User: How does a small protein grip a site that combines greasy helical side chains with a strand edge whose backbone needs hydrogen-bond partners? The target is Vibrio exoenzyme S synthesis protein C, possibly one domain of it, and the binder has 65 residues.

Target sequence: MDHREYGWQMNDQYEKLLTNLEILGTLLQESNFAEYENQVISFDYLSYSFQSKFHAVIFEGELVLKVRFETQVFSESVFHFDVLINYFGNISAIDLLVPERNLNYFSSNTIEAYFDRLLGQFLEKSDFYHENSIGDAL

Starting binder: SNMVEFSDEQTEIFLEDLEQMMQGRGEEAIADMKKRRDENAGDANQFRFFEELADLFQKFYDAGQ

Backbone model:
């Protein structure tokens, strides 16, 4: 069997991950939730400005895309949350209590609602950790 | 952690190895990943990166046998 065929299959999986990022970014832009340009999703949420970056990762033996949404608050400190996108277009969030959803589930309205829930949980957890970290130091 | 995250350098290595696989040099690429894994036995991050990368590529290679 020609190993070039399996190299092209692996490349197709990687390119599908990038396509799924494009679909996510386009959905968020169509909802007016975010801007999407040059593989970067950016938005303001409350008083925080977020920008995305991404890396391929191996998660449980599978090639997936990790999309990191970062915000910087006045300092060297950067707060972030991560979203995983797999080959099939399933989106999940690391350490947040939102359901896994396929990109085909979303319209512009429903993707905005999903990110609003995701960001609400992220900011709540971040506030909790900051309060507990200050308390631990005292 | 069940996740192996790629640094910028590790992403470039992944893409270079993917290109070798596409050109029919998969056996050589996988062998090189395992060699680099062993050469990095003292660097847990690099060791795990090359080990998981070799396993990923081996799965695609084996699916074609």
């Amino acid at each position: 069997m020609d190993h070039r065929e399996y190299g092209w299959q692996m490349n197709d999986q990687y390119e599908k991950l990038l396509t799924n990022l494009e679909i996510l970014g386009t959905l968020l832009q169509e909802s007016n939730f975010a801007e999407y340009e040059n593989q970067v999703i950016s938005f303001d949420y409350l008083s925080y400005s977020f920008q995305s970056k991404f890396h391929a990762v191996i998660f449980e033996g599978e090639l997936v895309l990790k999309v990191r949404f970062e915000t910087q608050v006045f300092s060297e400190s950067v707060f972030h949350f991560d979203v995983l996108i797999n080959y099939f277009g399933n989106i999940s969030a690391i350490d947040l209590l939102v359901p896994e959803r396929n990109l085909n589930y979303f319209s512009s309205n429903t993707i905005e609602a999903y990110f609003d829930r995701l960001l609400g949980q992220f900011l709540e957890k971040s506030d909790f950790y900051h309060e507990n970290s200050i308390g631990d130091a005292l | 952690s069940n996740m192996v995250e790629f640094s910028d350098e590790q992403t470039e290595i992944f893409l270079e190895d993917l290109e070798q696989m596409m050109q029919g040099r998969g056996e050589e690429a996988i062998a090189d990943m395992k060699k680099r894994r062993d050469e990095n036995a003292g660097d847990a991050n690099q060791f795990r990166f090359f080990e998981e990368l070799a396993d990923l590529f081996q799965k695609f290679y084996d699916a074609g046998q």

Advisor: It has to cover the nonpolar surface while satisfying the polar groups. At the start, binder V4 pairs its backbone with target I58, flanked by binder M3 and F6. The binder's helices lie against target G7, M10, Y14 and L63. Every structure here is computed, and whether binding strengthens, weakens or holds is likewise a prediction, not a measurement. Each candidate is built on the baseline, the best design so far, and compared with it.

User: What comes of E to K at position 12 with M to F at position 21?

Advisor: Predicted affinity rises, and both replacements enter the baseline. Binder M21 meets only target G7, whereas F21 spans target Y6, G7 and M10. Glycine has no side chain, so it plausibly leaves room for a ring. Binder G24 also gains a backbone hydrogen bond to target Y6. Position 12 makes no lasting contact either way, making F21 the likelier cause, though it is not tested alone.

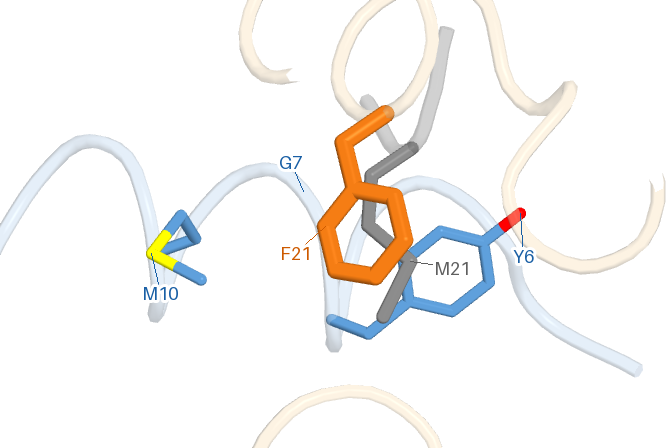
M to F at position 21 beside target Y6, G7 and M10, with the old side chain gray, the new one orange and target residues blue. In every panel, a dashed line is a polar contact in that particular model; only those that persist from model to model count as bonds in the text.

User: What about T to L at position 11?

Advisor: Predicted affinity is about level, so the baseline keeps T11. Leucine reaches target Y14 where threonine has no stable partner, but binder L18 loses its own contact with that ring. The gains and losses may cancel.

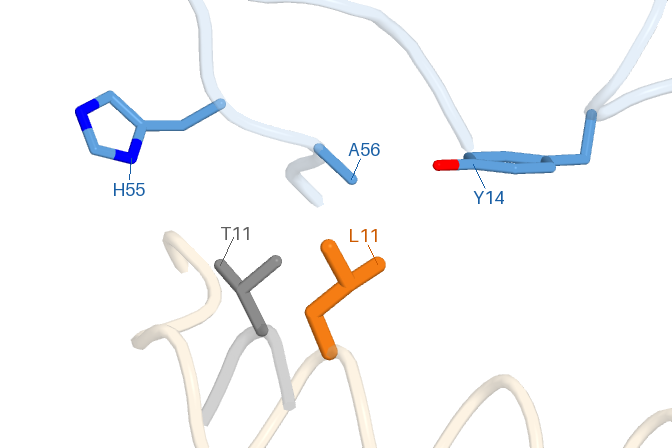
T to L at position 11, with target Y14, H55 and A56.

User: And E to F at position 52?

Advisor: This candidate is far inferior by the score and is set aside. Glutamate only grazes target I58, while phenylalanine rests against it. However, binder F6 loses target V57 and I58, and binder N2 loses target F59. The added ring seems to win its contact by unseating the binder's strand region.

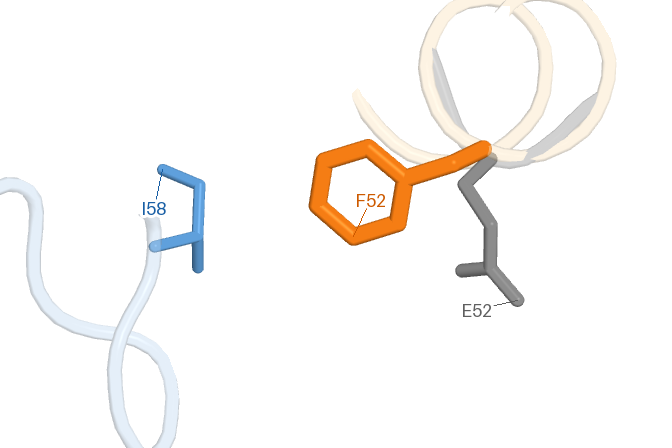
E to F at position 52 near target I58, with the old binder laid onto the new pose.

User: How does R to L at position 25 fare?

Advisor: The score is essentially unchanged, and R25 stays. Either side chain merely brushes target Y6 from this binder loop, so leucine probably finds little surface to bury.

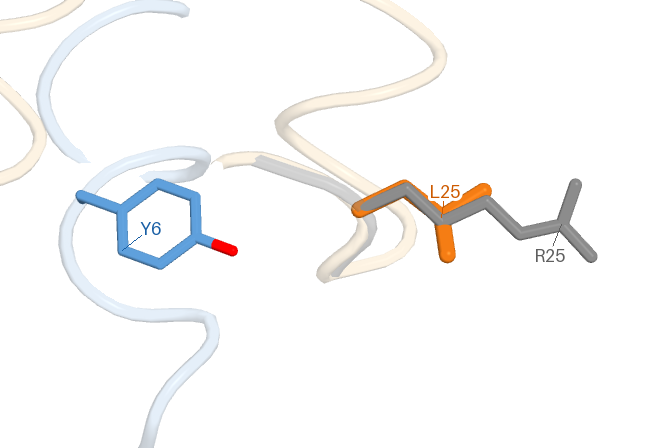
R to L at position 25 beside target Y6.

User: What does F to L at position 60 do?

Advisor: Predicted affinity falls sharply, so F60 remains. From the binder's third helix, its ring covers target Q9, M10 and Q13, while leucine meets target Y6 and M10. Binder F21 also loses target M10, and binder G24 its hydrogen bond. The ring may both cover the target helix and keep neighbouring contacts aligned.

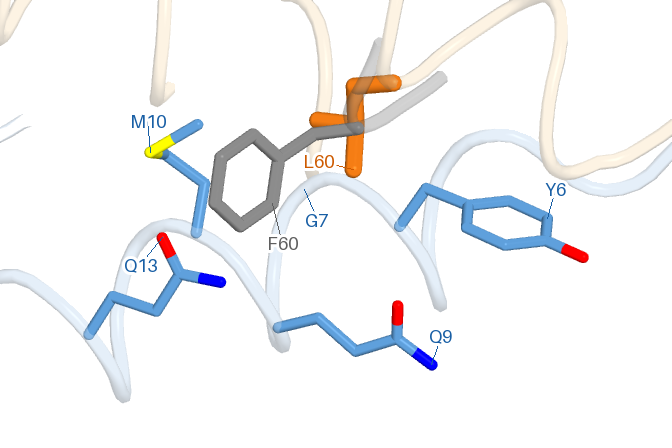
F to L at position 60, with target Y6, Q9, M10 and Q13.

User: Suppose N to D at position 2 comes with M to K at position 22?

Advisor: The pair is inferior by the score and is not kept. Binder D2 retains the backbone hydrogen bond to target E60, but gives up asparagine's packing against target F59 and E60 and puts two negative charges close together. Binder K22 touches target W8 as well as N11. Repulsion is a reasonable explanation, although the lysine may contribute.

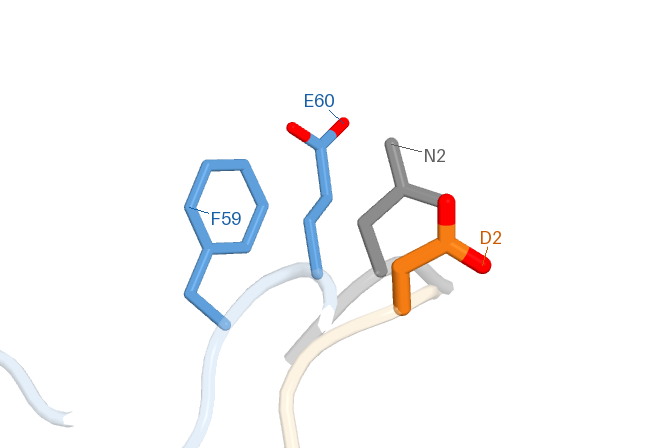
N to D at position 2 beside target F59 and E60.

User: What about V to M at position 4 with Y to W at position 61?

Advisor: Predicted affinity falls a long way, and the baseline stands. Binder M4 preserves the backbone pairing with target I58. Binder W61 keeps tyrosine's contact with target Y6 and adds target M1, while binder G24 loses its bond to Y6. The larger ring may disturb that corner, but the contacts do not clearly explain so large a drop.

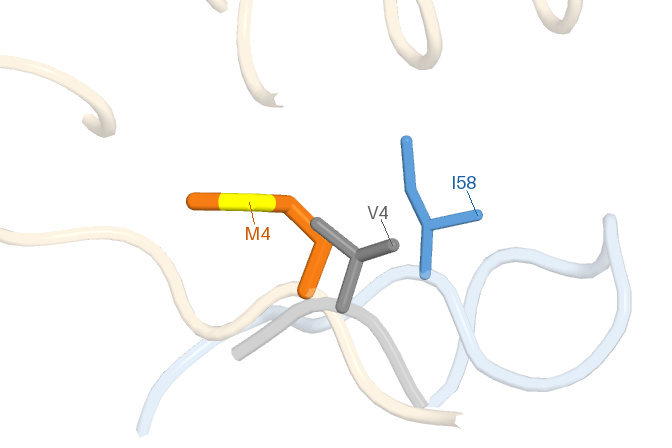
V to M at position 4 beside target I58.

User: Take Q to S at position 23, G to S at position 26 and F to L at position 60.

Advisor: By the score this is much inferior, and none is retained. Binder L60 again lacks the contacts with target Q9 and Q13, and binder F21 loses target Y6 and M10. Binder S26 lacks glycine's backbone bond to target Y6, while position 23 stays peripheral. Leucine alone already causes a large fall, so the serines' cost is unknown.

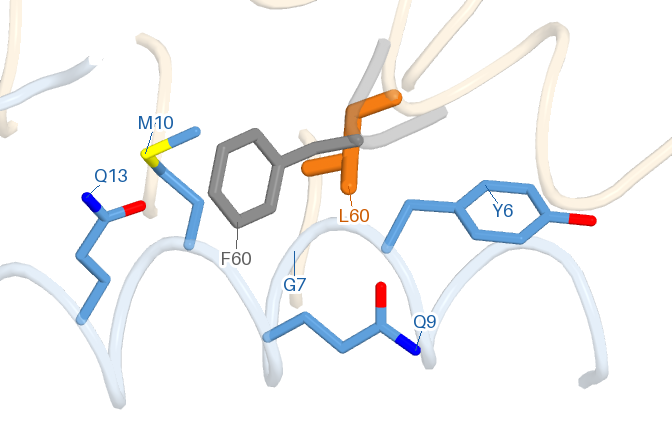
F to L at position 60 among target Y6, G7, Q9, M10 and Q13.

User: And F to I at position 6 with E to D at position 52?

Advisor: Predicted affinity falls steeply, and both are dropped. In the baseline, binder F6 lies across target A56, V57 and I58, and binder E52 skims I58. The candidate has no reliably predicted placement, so there are no new contacts to interpret. Losing the ring's broad cover is one possible cause.

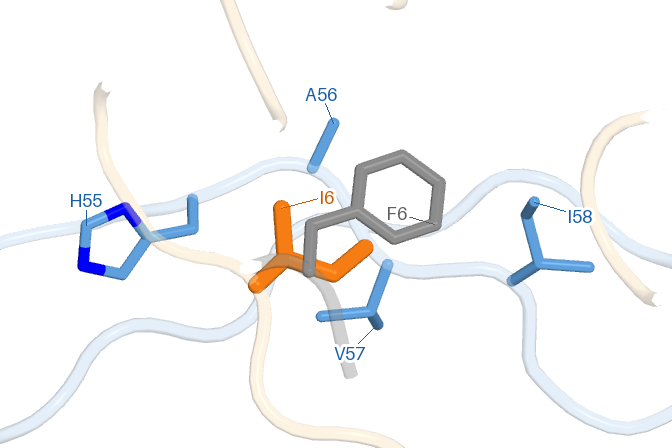
F to I at position 6, with target H55, A56, V57 and I58.

User: What follows from G to F at position 26 and E to I at position 27?

Advisor: The result is far inferior by the score and is discarded. Neither new side chain settles on the target. The backbone bonds from binder G24 and G26 to target Y6 disappear, and binder F21 loses target Y6 and M10. Glycine may permit a turn into the second helix that other residues adopt less easily.

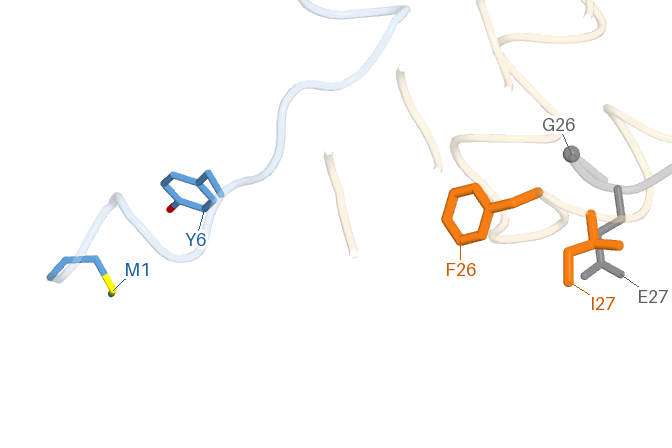
G to F at position 26 and E to I at position 27, with target M1 and Y6.

User: How about S to D at position 1, A to V at position 29 and F to Y at position 60?

Advisor: This candidate is superior by the score, and all three join the baseline. Binder Y60 keeps a ring against target Q9 and M10 and adds a hydrogen bond to target Q13. Tyrosine's hydroxyl suits a surface where methionine lies among polar amides. That is the likeliest source of the gain, since binder positions 1 and 29 have no persistent contact before or after, but their effects are not separated.

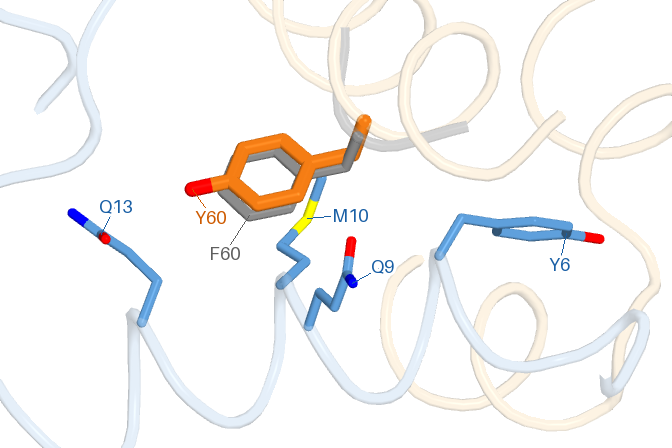
F to Y at position 60, with target Y6, Q9, M10 and Q13.

User: What of F to Y at position 6, L to F at position 56 and Q to P at position 65?

Advisor: Predicted affinity falls heavily, leaving the baseline as it is. Binder L56 sits against target M10, I58 and L63, and F56 adds target G61 and E62. Yet binder Y6 holds only target V57, and the backbone bonds to target I58 and E60 are lost. Binder position 65 remains marginal. Extra bulk may pry the paired strands apart.

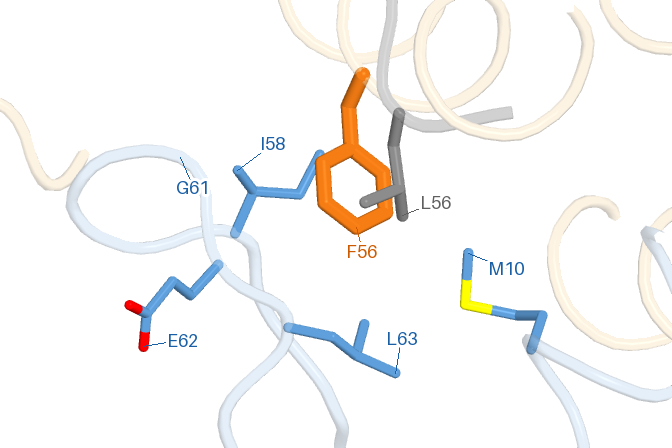
L to F at position 56, with target M10, I58, G61, E62 and L63.

User: And V to E at position 4, F to L at position 21 and L to M at position 56?

Advisor: These are much inferior by the score and go no further. Binder L21 and M56 keep their predecessors' partners. The visible damage is along the strand, where binder E4 lacks valine's backbone bond to target I58 and binder N2 lets go of target F59 and E60. Valine favors strand geometry more than glutamate does, which could explain how a side chain affects a backbone contact.

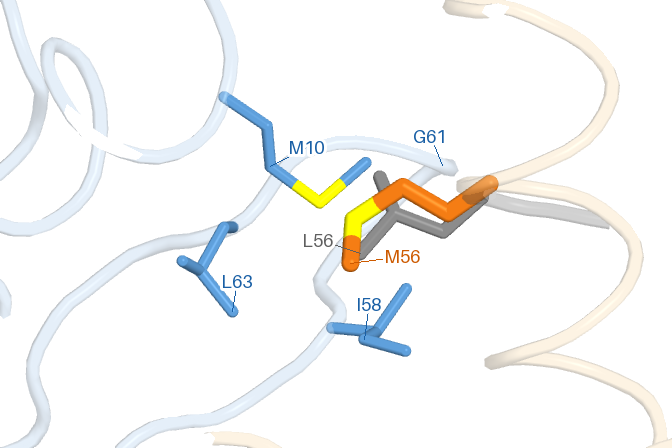
L to M at position 56, with target M10, I58, G61 and L63.

User: Consider L to E at position 18, Q to D at position 23 and L to W at position 56.

Advisor: There is a large fall in predicted affinity, so none carries forward. Binder E18 stays against target M10 and N11 but loses Y14, putting a charge where leucine supplies nonpolar cover. Binder W56 adds target Q13, binder D23 loses glutamine's faint contacts, and binder F21 leaves target Y6 and G7. Charge burial and crowding are both plausible causes.

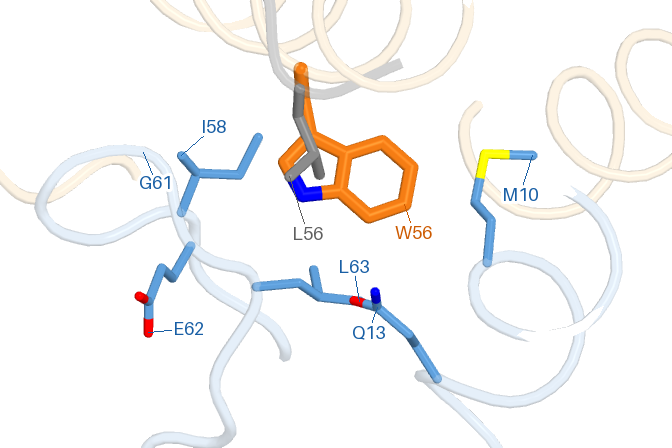
L to W at position 56, with target M10, Q13, I58 and L63.

User: What happens with N to H at position 2, F to N at position 6 and K to N at position 59?

Advisor: The candidate is far inferior by the score, and the baseline holds. Binder N6 keeps none of the ring's contacts, and binder H2 loses the bonds to target E60. Binder N59 lacks lysine's hydrogen bond to target G61 and salt bridge to target E62, probably for want of reach and charge. Pairing with target I58 also goes, but the blame cannot be divided.

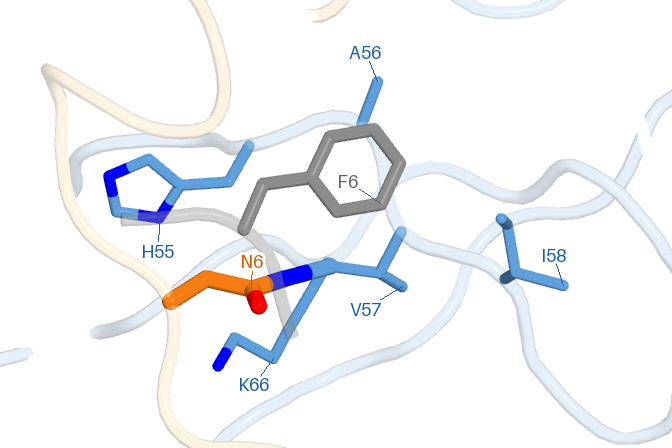
F to N at position 6, with target H55, A56, V57, I58 and K66.

User: What does T to L at position 11 do on the present baseline?

Advisor: Here predicted affinity rises, and L11 is adopted. Threonine only grazes target H55, whereas leucine lies against target Y14, a suitable nonpolar partner. Binder E5 gains a hydrogen bond to target H55, and binder F6 a backbone bond to target A56. The same replacement is neutral without binder D1, V29 and Y60, so context appears to matter. The Y14 and A56 contacts arise both times, which leaves the H55 bond as one possible difference.

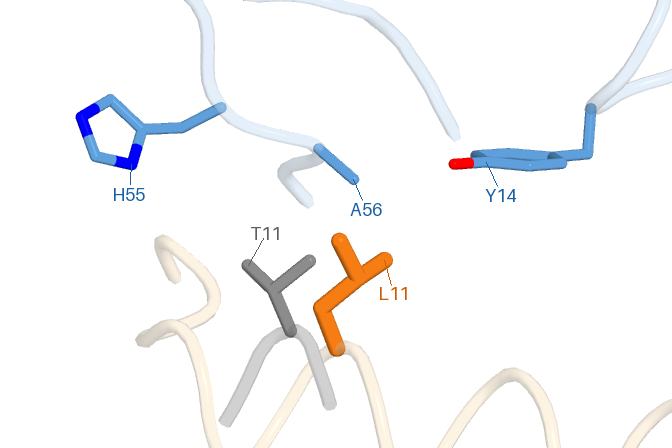
T to L at position 11 beside target Y14, H55 and A56.

User: How about M to P at position 3, L to Y at position 18 and E to T at position 52?

Advisor: Predicted affinity falls greatly, and all are rejected. In the baseline, binder M3 lies against target V57, F59, K66 and L84, binder L18 against target M10 and N11, and binder E52 against target I58. The new complex is too uncertain to read. Proline lacks a backbone NH and fits strands poorly, so it is a suspect on chemical grounds alone.

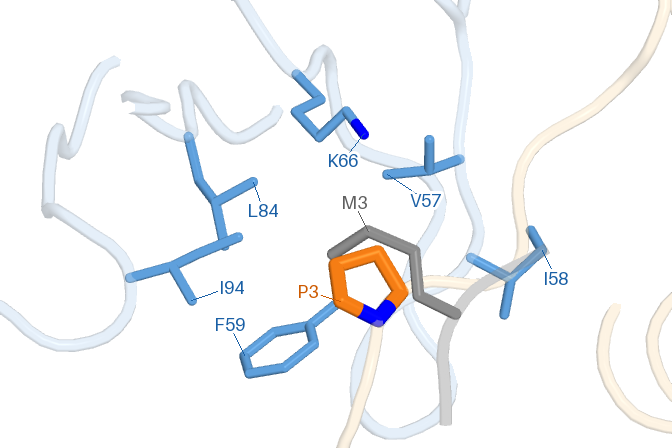
M to P at position 3, with target V57, F59, K66 and L84.

User: And N to D at position 2, L to E at position 11 and E to L at position 52?

Advisor: By the score it is far inferior, so the baseline is unchanged. Binder E11 trades target Y14 for target H55 and a bond to the A56 backbone. Binder E5 leaves target H55 and V57 and forms a salt bridge with target R68. Binder L52 still meets target I58, and position 2 remains loosely engaged. The strand appears to shift, and its new polar contacts may not repay what is lost.

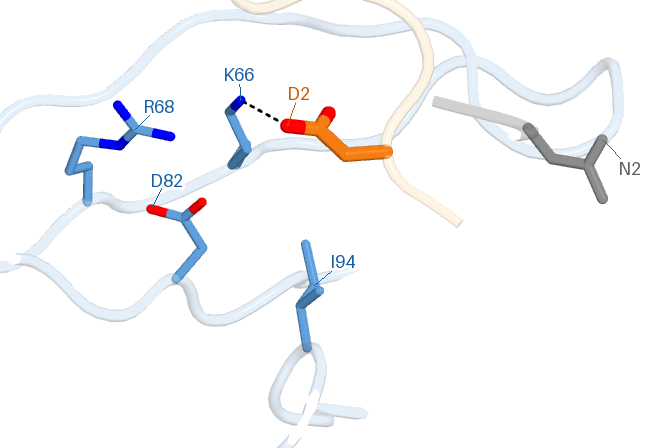
N to D at position 2, with target K66, R68, D82 and I94 and the old binder laid onto the new pose.

User: Which design is best overall?

Advisor: It is the baseline carrying D1, L11, K12, F21, V29 and Y60, which is far superior to the start by the score and has a confidently predicted interface.

Final binder: DNMVEFSDEQLKIFLEDLEQFMQGRGEEVIADMKKRRDENAGDANQFRFFEELADLFQKYYDAGQ

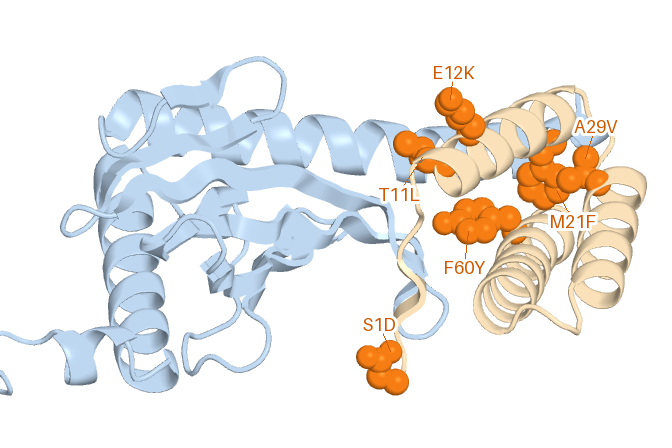
The whole final complex, with the target pale blue, the binder pale orange and side chains that differ from the start as orange spheres.

User: What does this target want from a binder?

Advisor: The predictions favor an intact strand pairing, with binder V4 and F6 bonded through their backbones to target I58 and A56. Around it they favor nonpolar M3, a phenyl ring at position 6, acidic E5 near target H55 and K66, and a long K59 reaching target G61.

Against the target helix, they favor binder F21 over target G7 and binder Y60 beside target Q13. Binder L11, F14, L15, L18, L56 and F57 supply nonpolar cover around target M10 and Y14, while binder G24 and G26 offer their backbones to target Y6.

The clearest things to avoid, each tested alone, are leucine at binder position 60 and phenylalanine at 52. Combined replacements also argue, less firmly, against acids at 2, 4, 11 and 18, proline at 3, larger rings at 56, and replacing F6 or G26. An added contact seldom raises predicted affinity when it displaces the strand or the packing around target Y6 and M10.